# Mutating a nanobody against a DUF3293 domain protein

The target is a DUF3293 domain-containing protein from Pseudomonadota, and the sequence here may cover just one domain of it. The site is a mostly helical surface with hydrophobic side chains bordered by charged ones.

Target sequence: MTQTEIPPDKISAYLATDYRAGGGPDALVMRIGQHSPELLSLYQNTGSNCALFITAFNPLGQKRDDAANEAAHARLEEGLRAVTYHLIEGEGADAAGKWPAERSYLALGIDADVARELGRLFEQDAVVWIGKDAVPQLLLLR

Starting nanobody, 114 residues: QVQLQESGGGLVQAGGSLRLSCAASGSLSSTYAMGWYRQAPGKQREFVAISLDRSTLYAGSVKGRFTISRDNAKNTVYLQMNSLEPEDTAVYYCNVYQGGQDYWGQGTQVTVSA

Predicted starting complex, target first:
């Protein structure tokens, strides 16, 4: 059993989130626990076998104004481009549309240990990590 | 509120080695990243290496030649640079990232002669 300080409502929200990467007809939409054939294809086309989905919005779970969130988003891009060749802009979105999407990145080639460390560095409660089976999993960081 | 003190730059012939040091002081959080960037004349600053809590990450151009290490008791990071090439010539900047903020050193010049 996972022990966490993250409230059960927030965990439920993560499980209900659409994790979107890219735009147009080639966009990926992922859900925690559900196999993504589209991500598996992306792995094959890029030579990758893992990925991190991460946001810099609202660190420590605290809502921030739009300018602060956009600055954090830009800084996250800079950090991720240093360590992956395959970075795709995305968003985590409430499928019912009840609250605003959080801009995010899908970064290929990031193993789970590095993913946890990056999530903690950017003060996130959780990140989504996807192994070679292309099944997204929630990594709780608190 | 974080101060960085760099040392170890200099002039070296191609194939040689240098070791850079950077000591951090001030208000460091329990979670921070510490590493190195570089900027050659006329180019944008680029990532070199970073030490996370347990992991180290390297730019592709330096992987296998440079090694970053971190002494957490001294809040000091080291960059061992081996097999230096003229293309490694740049000002090397120490960086600390924490709490959404970057802190930068003044830079130390590394010059690699052919």
């Amino acid at each position: 059993m996972t022990q966490t300080e993250i409230p059960p409502d927030k965990i439920s929200a993560y499980l209900a989130t659409d994790y979107r990467a890219g735009g147009g007809p080639d966009a990926l939409v992922m859900r925690i626990g559900q196999h993504s054939p589209e991500l598996l294809s992306l792995y094959q086309n890029t030579g990758s076998n893992c990925a991190l989905f991460i946001t810099a919005f609202n660190p420590l779970g605290q809502k921030r104004d739009d300018a602060a969130n956009e600055a954090a988003h830009a800084r996250l891009e800079e950090g991720l481009r240093a360590v992956t060749y395959h970075l795709i802009e995305g968003e985590g979105a409430d499928a019912a549309g009840k609250w605003p999407a959080e801009r995010s990145y899908l970064a290929l080639g990031i193993d789970a240990d590095v993913a946890r460390e990056l999530g903690r560095l950017f003060e996130q409660d959780a990140v989504v990590w996807i192994g070679k089976d292309a099944v997204p999993q929630l990594l709780l960081l608190r | 509120q974080v101060q960085l003190q760099e040392s170890g730059g200099g002039l070296v012939q191609a194939g040689g080695s240098l070791r850079l040091s950077c000591a951090a002081s001030g208000s460091l959080s329990s979670t921070y990243a510490m590493g190195w960037y570089r900027q050659a004349p006329g180019k944008q600053r680029e990532f070199v290496a970073i030490s996370l809590d347990r992991s180290t990450l390297y730019a592709g151009s330096v992987k296998g030649r440079f090694t970053i290490s971190r002494d957490n008791a001294k809040n000091t990071v080291y960059l061992q640079m081996n097999s230096l090439e003229p293309e490694d010539t740049a000002v090397y900047y120490c960086n600390v990232y924490q709490g959404g903020q970057d802190y930068w050193g003044q830079g130390t010049q590394v010059t690699v002669s052919a």

All structures and binding changes here come from computer prediction, with nothing measured at the bench. Numbering runs sequentially along each chain, without an antibody scheme, and residues belong to the nanobody unless marked as the target's.

In the starting model, Thr31, Ala33 and Tyr97 gather around target Leu121, while Phe47 and Leu57 between them cover target Ala82, Val83 and Val114. CDR2 hydrogen-bonds to target Glu117, and Asp102 in CDR3 forms a salt bridge with target Arg75. Each variant is compared with the working design, meaning the best one so far.

## Ala33→Ser + Leu57→Trp + Tyr97→Phe + Gly99→Arg

Ala33 rests on target Leu121, Leu57 on target Val83 and Val114, and Tyr97 on target Arg75, Leu121 and Phe122. Gly99 only grazes target Glu123. For binding to the target, the combination is predicted to be beneficial, and it becomes the working design.

Trp57 and Phe97 keep the same partners, Ser33 touches more lightly, and Arg99 lies against target Glu123. Leu52 and the Gly100 backbone now engage target Leu121, while CDR2 loses its backbone hydrogen bonds to target Glu117, which ends up near Asp53. Better hydrophobic coverage may outweigh that loss, but no single mutation can take the credit.

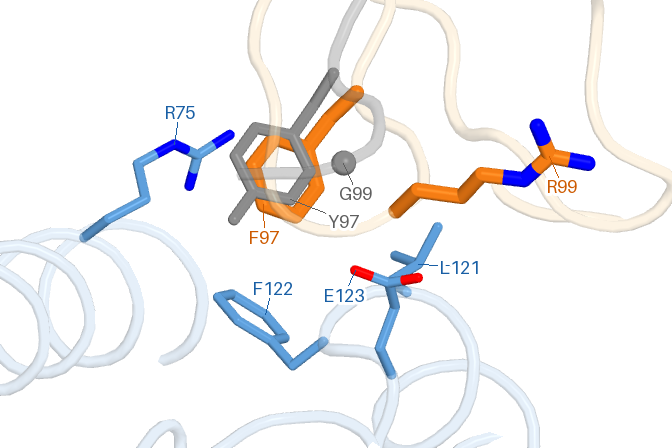
Tyr97→Phe and Gly99→Arg, with old side chains in gray and new ones in orange, beside target Arg75, Leu121, Phe122 and Glu123 in blue. Dashes in these pictures mark polar contacts in a single prediction; a bond that most other predictions lack is treated as absent in the text.

## Gly100→Leu

Gly100, in CDR3, shares a backbone-to-backbone hydrogen bond with target Leu121. Set against the working design, the leucine variant is a much weaker predicted binder and is dropped.

The nanobody shifts, placing Leu100 on target Gly79, Val83 and Leu118. Leu52 loses target Leu121, and Arg99 loses target Glu123. The leucine seems to find a different hydrophobic patch at the expense of existing contacts.

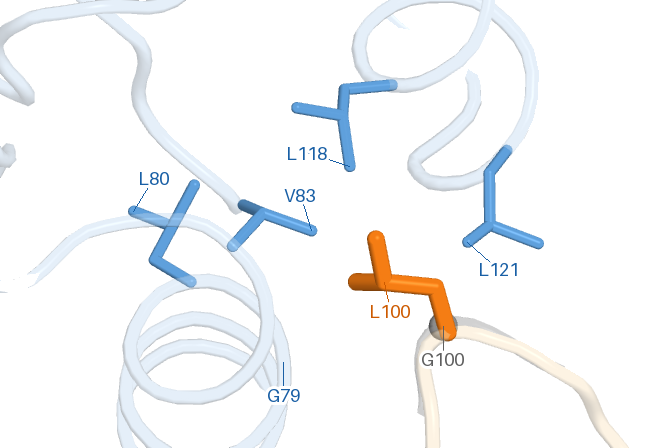
Gly100→Leu near target Gly79, Val83, Leu118 and Leu121, with the earlier binder laid onto the variant's pose.

## Tyr32→Asp + Asp102→Gln

Tyr32, in CDR1, brushes target Leu121, and Asp102 pairs with target Arg75. With both mutations in place, the modelled binder falls far short of the working design.

No reliable binding pose emerges, so there are no new contacts to inspect. Neutral glutamine cannot keep the salt bridge, and aspartate brings charge toward a hydrophobic residue. Either could be responsible.

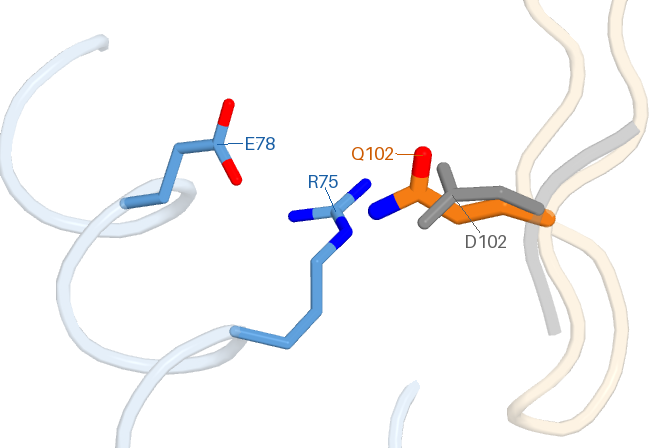
Asp102→Gln beside target Arg75 and Glu78, overlaid on the working design's pose.

## Thr56→Asn + Gly100→Trp

Thr56, in CDR2, has no lasting contact with the target, and Gly100 offers its backbone bond to target Leu121. Under this pair, predicted affinity goes up, and both mutations are carried forward.

Trp100 settles among target Ala56, Pro59, Ala72, Arg75, Phe122 and Glu123, and hydrogen-bonds to the backbone of target Phe122. Ser33 also closes in on target Leu121. Asn56 makes no steady contact, so tryptophan is the likelier contributor, though it is not tested alone. Its broad ring and NH donor may let it use a pocket that leucine does not.

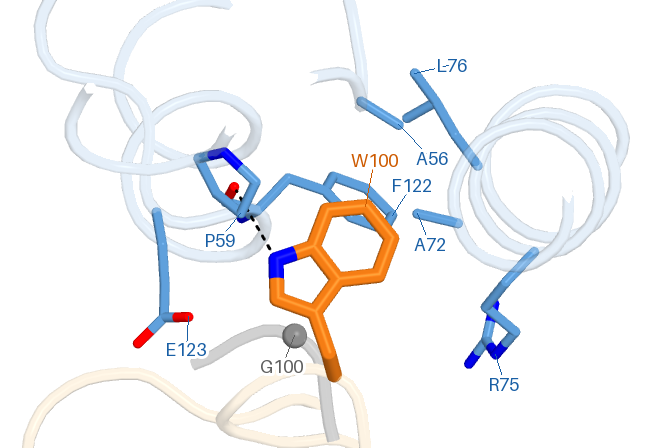
Gly100→Trp among target Ala56, Pro59, Ala72, Arg75, Phe122 and Glu123.

## Asp53→Gly

Asp53, in CDR2, sits against target Glu117, which is also negatively charged. In silico, glycine here should raise affinity for the target, and it joins the working design.

Gly53 hardly reaches target Glu117, and Trp100 gains a hydrogen bond to target Glu123. Relief of charge repulsion is the simplest explanation: removing a contact can help when its chemistry is mismatched.

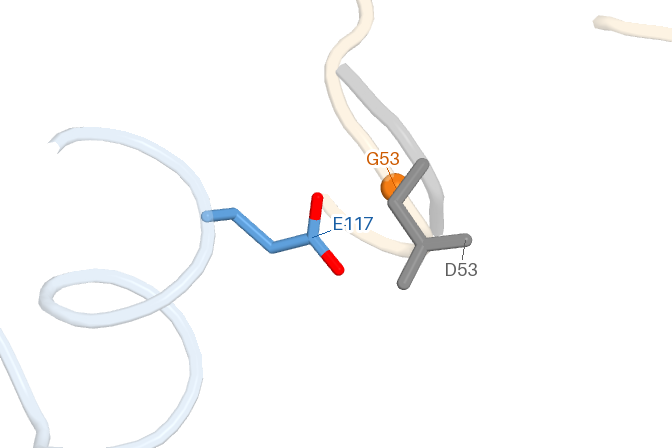
Asp53→Gly next to target Glu117.

## Ser33→Asp + Leu52→Thr

Ser33 contacts target Leu121, and Leu52 spans target Glu117, Leu118 and Leu121. The pair is predicted to be severely detrimental to binding and is not kept.

The nanobody can no longer be placed with confidence. Plausibly, aspartate is costly to bury against leucine, while the shorter, more polar threonine covers less of the hydrophobic surface.

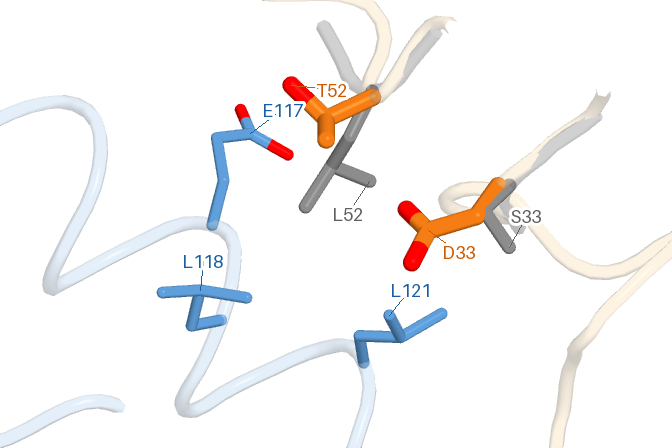
Ser33→Asp and Leu52→Thr near target Glu117, Leu118 and Leu121, overlaid on the working design's pose.

## Leu52→His

Here Leu52 changes alone, at its seat on target Glu117, Leu118 and Leu121. Compared with the working design, the histidine variant is computed to be a far weaker binder.

Its pose is uncertain, but the loss can be assigned to position 52. A flat, polar imidazole is probably a poor substitute for an aliphatic side chain nestled against target leucines.

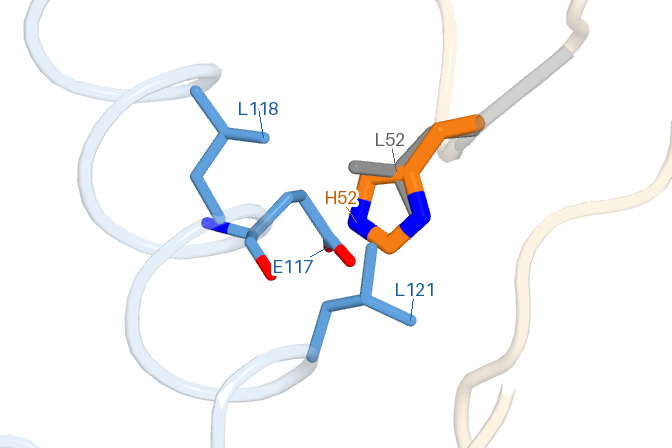
Leu52→His with target Glu117, Leu118 and Leu121, shown in the working design's pose.

## Gly53→Phe + Trp100→Phe

Gly53 skims target Glu117, while Trp100 fills its pocket and hydrogen-bonds to target Phe122 and Glu123. With phenylalanine at both positions, the binder is expected to underperform the working design by a wide margin.

Phe100 stays in the pocket but loses the hydrogen bonds and the contact with target Arg75. Phe53 gains no new partner. The smaller ring and missing NH at position 100 could explain the result, although replacing a flexible glycine may also strain CDR2.

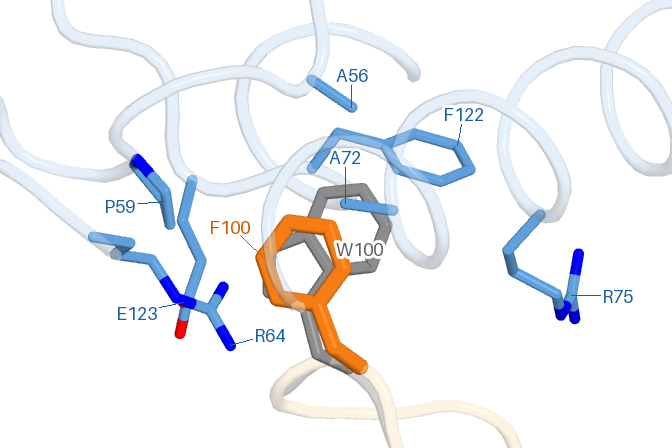
Trp100→Phe among target Ala56, Pro59, Ala72, Arg75, Phe122 and Glu123.

## Leu52→Asp + Gly53→Asn + Phe97→Ile + Asp102→Phe

Leu52 and Gly53 face the helix carrying target Glu117. Phe97 lies on target Arg75, Leu121 and Phe122, and Asp102 pairs with that same arginine. Under these mutations, computed affinity goes down sharply.

There is no dependable pose to interpret. Likely liabilities include a new negative charge beside target Glu117, a lost aromatic ring and a lost salt bridge.

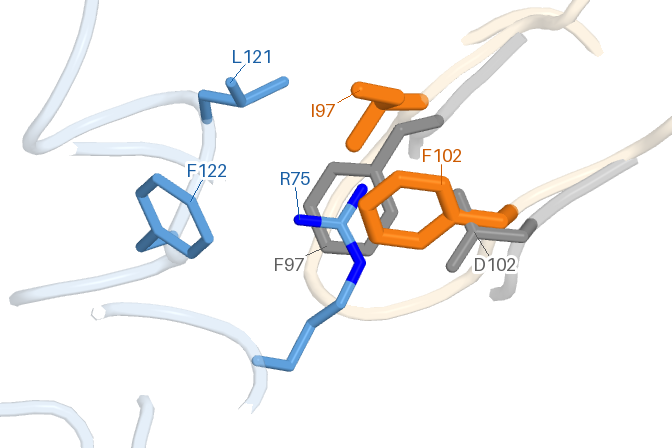
Phe97→Ile and Asp102→Phe near target Arg75, Leu121 and Phe122, overlaid on the working design's pose.

## Ser33→Gly + Ser55→Ala + Phe97→Ala + Trp100→Pro

Ser33 and Phe97 meet target Leu121, Ser55 lightly touches target Val114, and Trp100 occupies the pocket by target Phe122. In silico, this set should greatly lower affinity.

The prediction settles on no clear arrangement. Removing both large rings presumably strips away much of the buried surface, and proline may also distort CDR3.

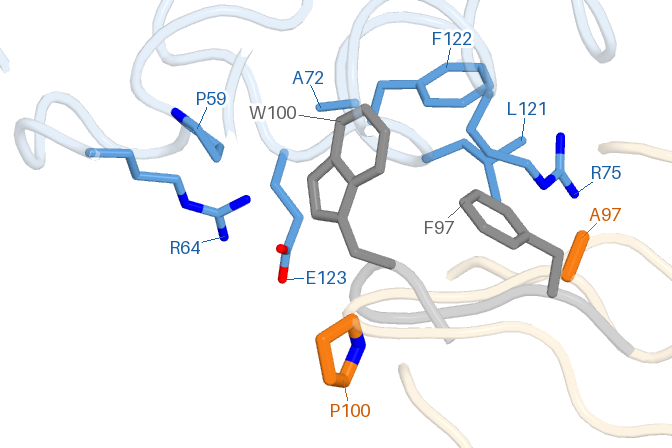
Phe97→Ala and Trp100→Pro with target Pro59, Arg75, Leu121 and Phe122, shown in the working design's pose.

## Ile50→Leu + Phe97→Trp

Ile50, in CDR2, just reaches target Ala82, and Phe97 contacts target Arg75, Leu121 and Phe122. For binding, the pair is predicted to be detrimental, so the working design stands.

Leu50 grazes target Ala82 and Val83, and Trp97 keeps the partners that phenylalanine has. These contacts do not explain the loss, though the larger ring may fit less comfortably.

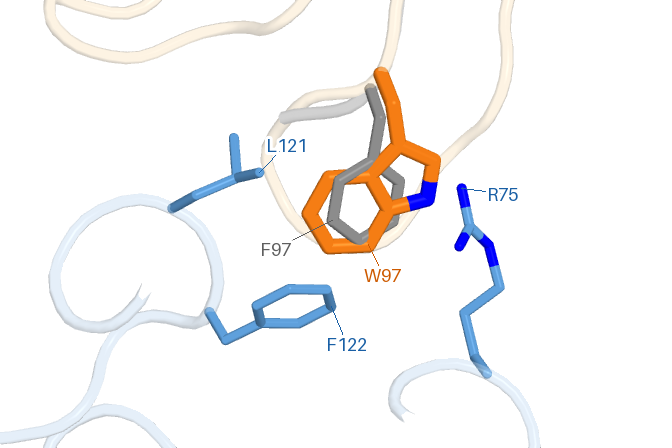
Phe97→Trp against target Arg75, Leu121 and Phe122.

## Tyr32→Trp + Leu52→Arg + Gly53→His + Trp100→Tyr

Tyr32 and Gly53 make glancing contacts with target Leu121 and Glu117, respectively. Leu52 presses on that same helix, and Trp100 sits in its pocket. Set against the working design, this variant is a much weaker binder in the prediction.

Its placement is unresolved. Arginine may suit the hydrophobic seat at position 52 no better than histidine, and tyrosine may not reproduce tryptophan's shape or hydrogen-bond geometry.

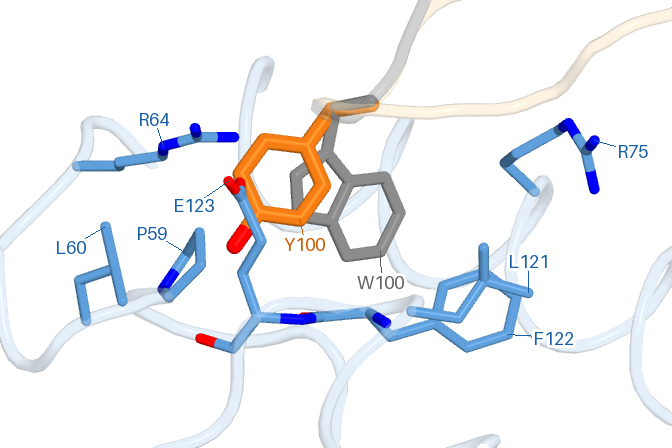
Trp100→Tyr near target Pro59, Arg75, Phe122 and Glu123, overlaid on the working design's pose.

## Thr31→Leu + Trp57→Leu + Phe97→Trp + Trp100→Gly

Thr31 rests on target Arg120 and Leu121, Trp57 covers target Val83 and Val114, and both Phe97 and Trp100 touch target Arg75 and Phe122. With these mutations in place, the modelled binder appears to trail the working design badly.

Leu57 and Trp97 retain their partners, but Leu31 loses target Leu121 and Gly100 makes no stable contact. Arg54 and Ser55 gain hydrogen bonds to target Glu117. The emptied pocket is a likely cost, and those polar contacts apparently cannot compensate.

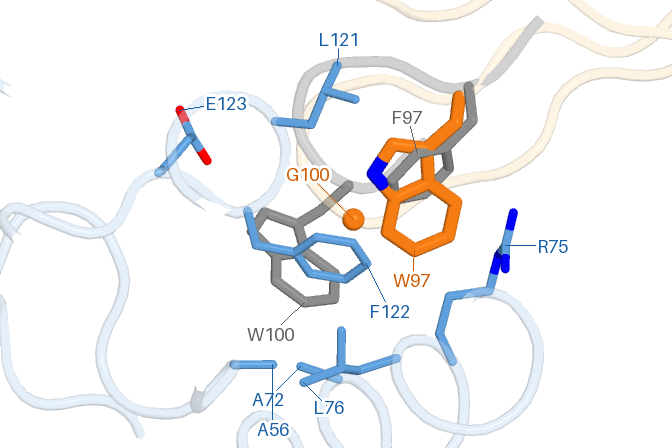
Phe97→Trp and Trp100→Gly with target Ala72, Arg75, Leu121, Phe122 and Glu123.

## Thr31→Ile + Ser33→His + Ile50→Tyr + Arg99→Tyr

Thr31 and Ser33 both lie on target Leu121, Ile50 brushes target Ala82, and Arg99 now only skims target Glu123. Under this set, predicted affinity drops steeply.

Ile31, His33 and Tyr99 keep the same neighbours, and Tyr50 leans on target Val83, so the contacts offer no clear cause. Crowding by larger side chains is one possibility.

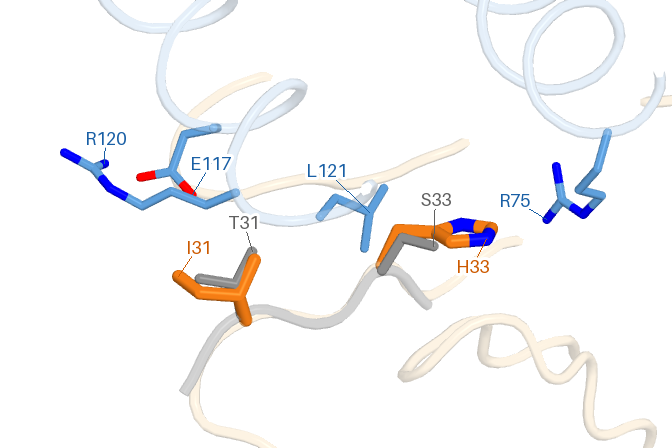
Thr31→Ile and Ser33→His near target Arg75, Glu117, Arg120 and Leu121.

## Tyr32→Glu + Ser33→Asp + Trp57→Asp + Trp100→Phe

Tyr32 and Ser33 border target Leu121, Trp57 lies over target Val83 and Val114, and Trp100 bonds to target Phe122 and Glu123. In silico, these mutations should lower affinity substantially, and they are not kept.

The model yields no trustworthy pose. Carboxylates facing hydrophobic residues would be expensive to pull out of water, and phenylalanine lacks tryptophan's side-chain donor.

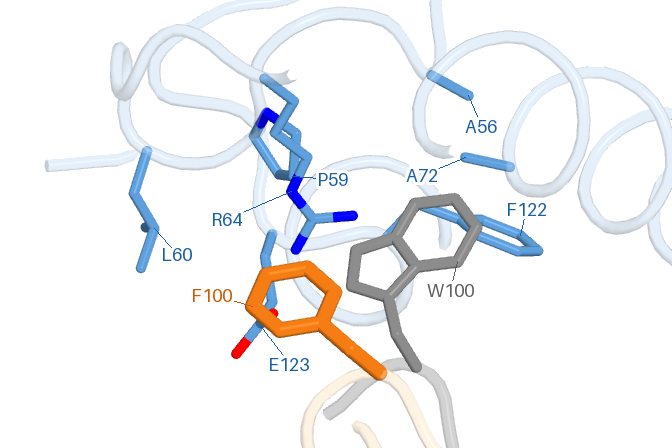
Trp100→Phe among target Ala56, Pro59, Ala72, Phe122 and Glu123, shown in the working design's pose.

## The resulting design and what the target favors

The best design carries Ala33→Ser + Asp53→Gly + Thr56→Asn + Leu57→Trp + Tyr97→Phe + Gly99→Arg + Gly100→Trp. It is predicted to bind far better than the starting nanobody, with a confidently modelled interface.

Final sequence: QVQLQESGGGLVQAGGSLRLSCAASGSLSSTYSMGWYRQAPGKQREFVAISLGRSNWYAGSVKGRFTISRDNAKNTVYLQMNSLEPEDTAVYYCNVFQRWQDYWGQGTQVTVSA

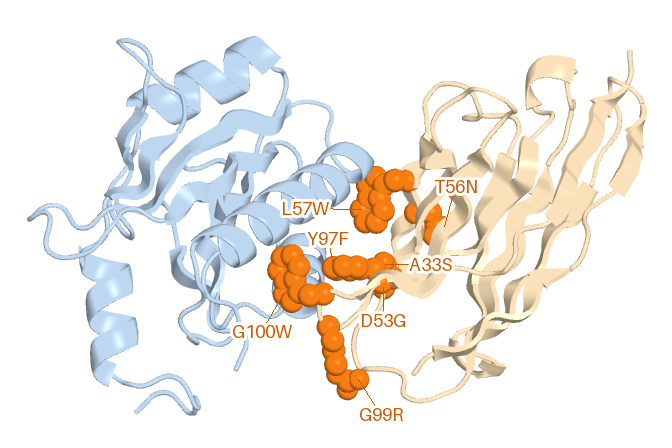
The whole final complex, with the target in pale blue, the binder in pale orange and the side chains that differ from the start as orange spheres.

The predictions favor hydrophobic coverage around target Leu118, Leu121 and Phe122, supplied by an aliphatic Leu52 and an aromatic Phe97, with small Thr31 and Ser33 alongside. They favor tryptophan at position 100, combining broad packing with hydrogen bonds in the pocket by target Pro59 and Glu123. Trp57 and Phe47 cover the patch of target Ala82, Val83 and Val114, and an acidic residue at 102 complements target Arg75.

The clearest things to avoid, each isolated by a single mutation, are histidine at 52, leucine at 100 and aspartate at 53, where glycine is preferred. Less directly, the combined variants argue against putting charges on the hydrophobic patches, crowding target Leu121, stripping the rings at 97 and 100, or giving up the salt bridge.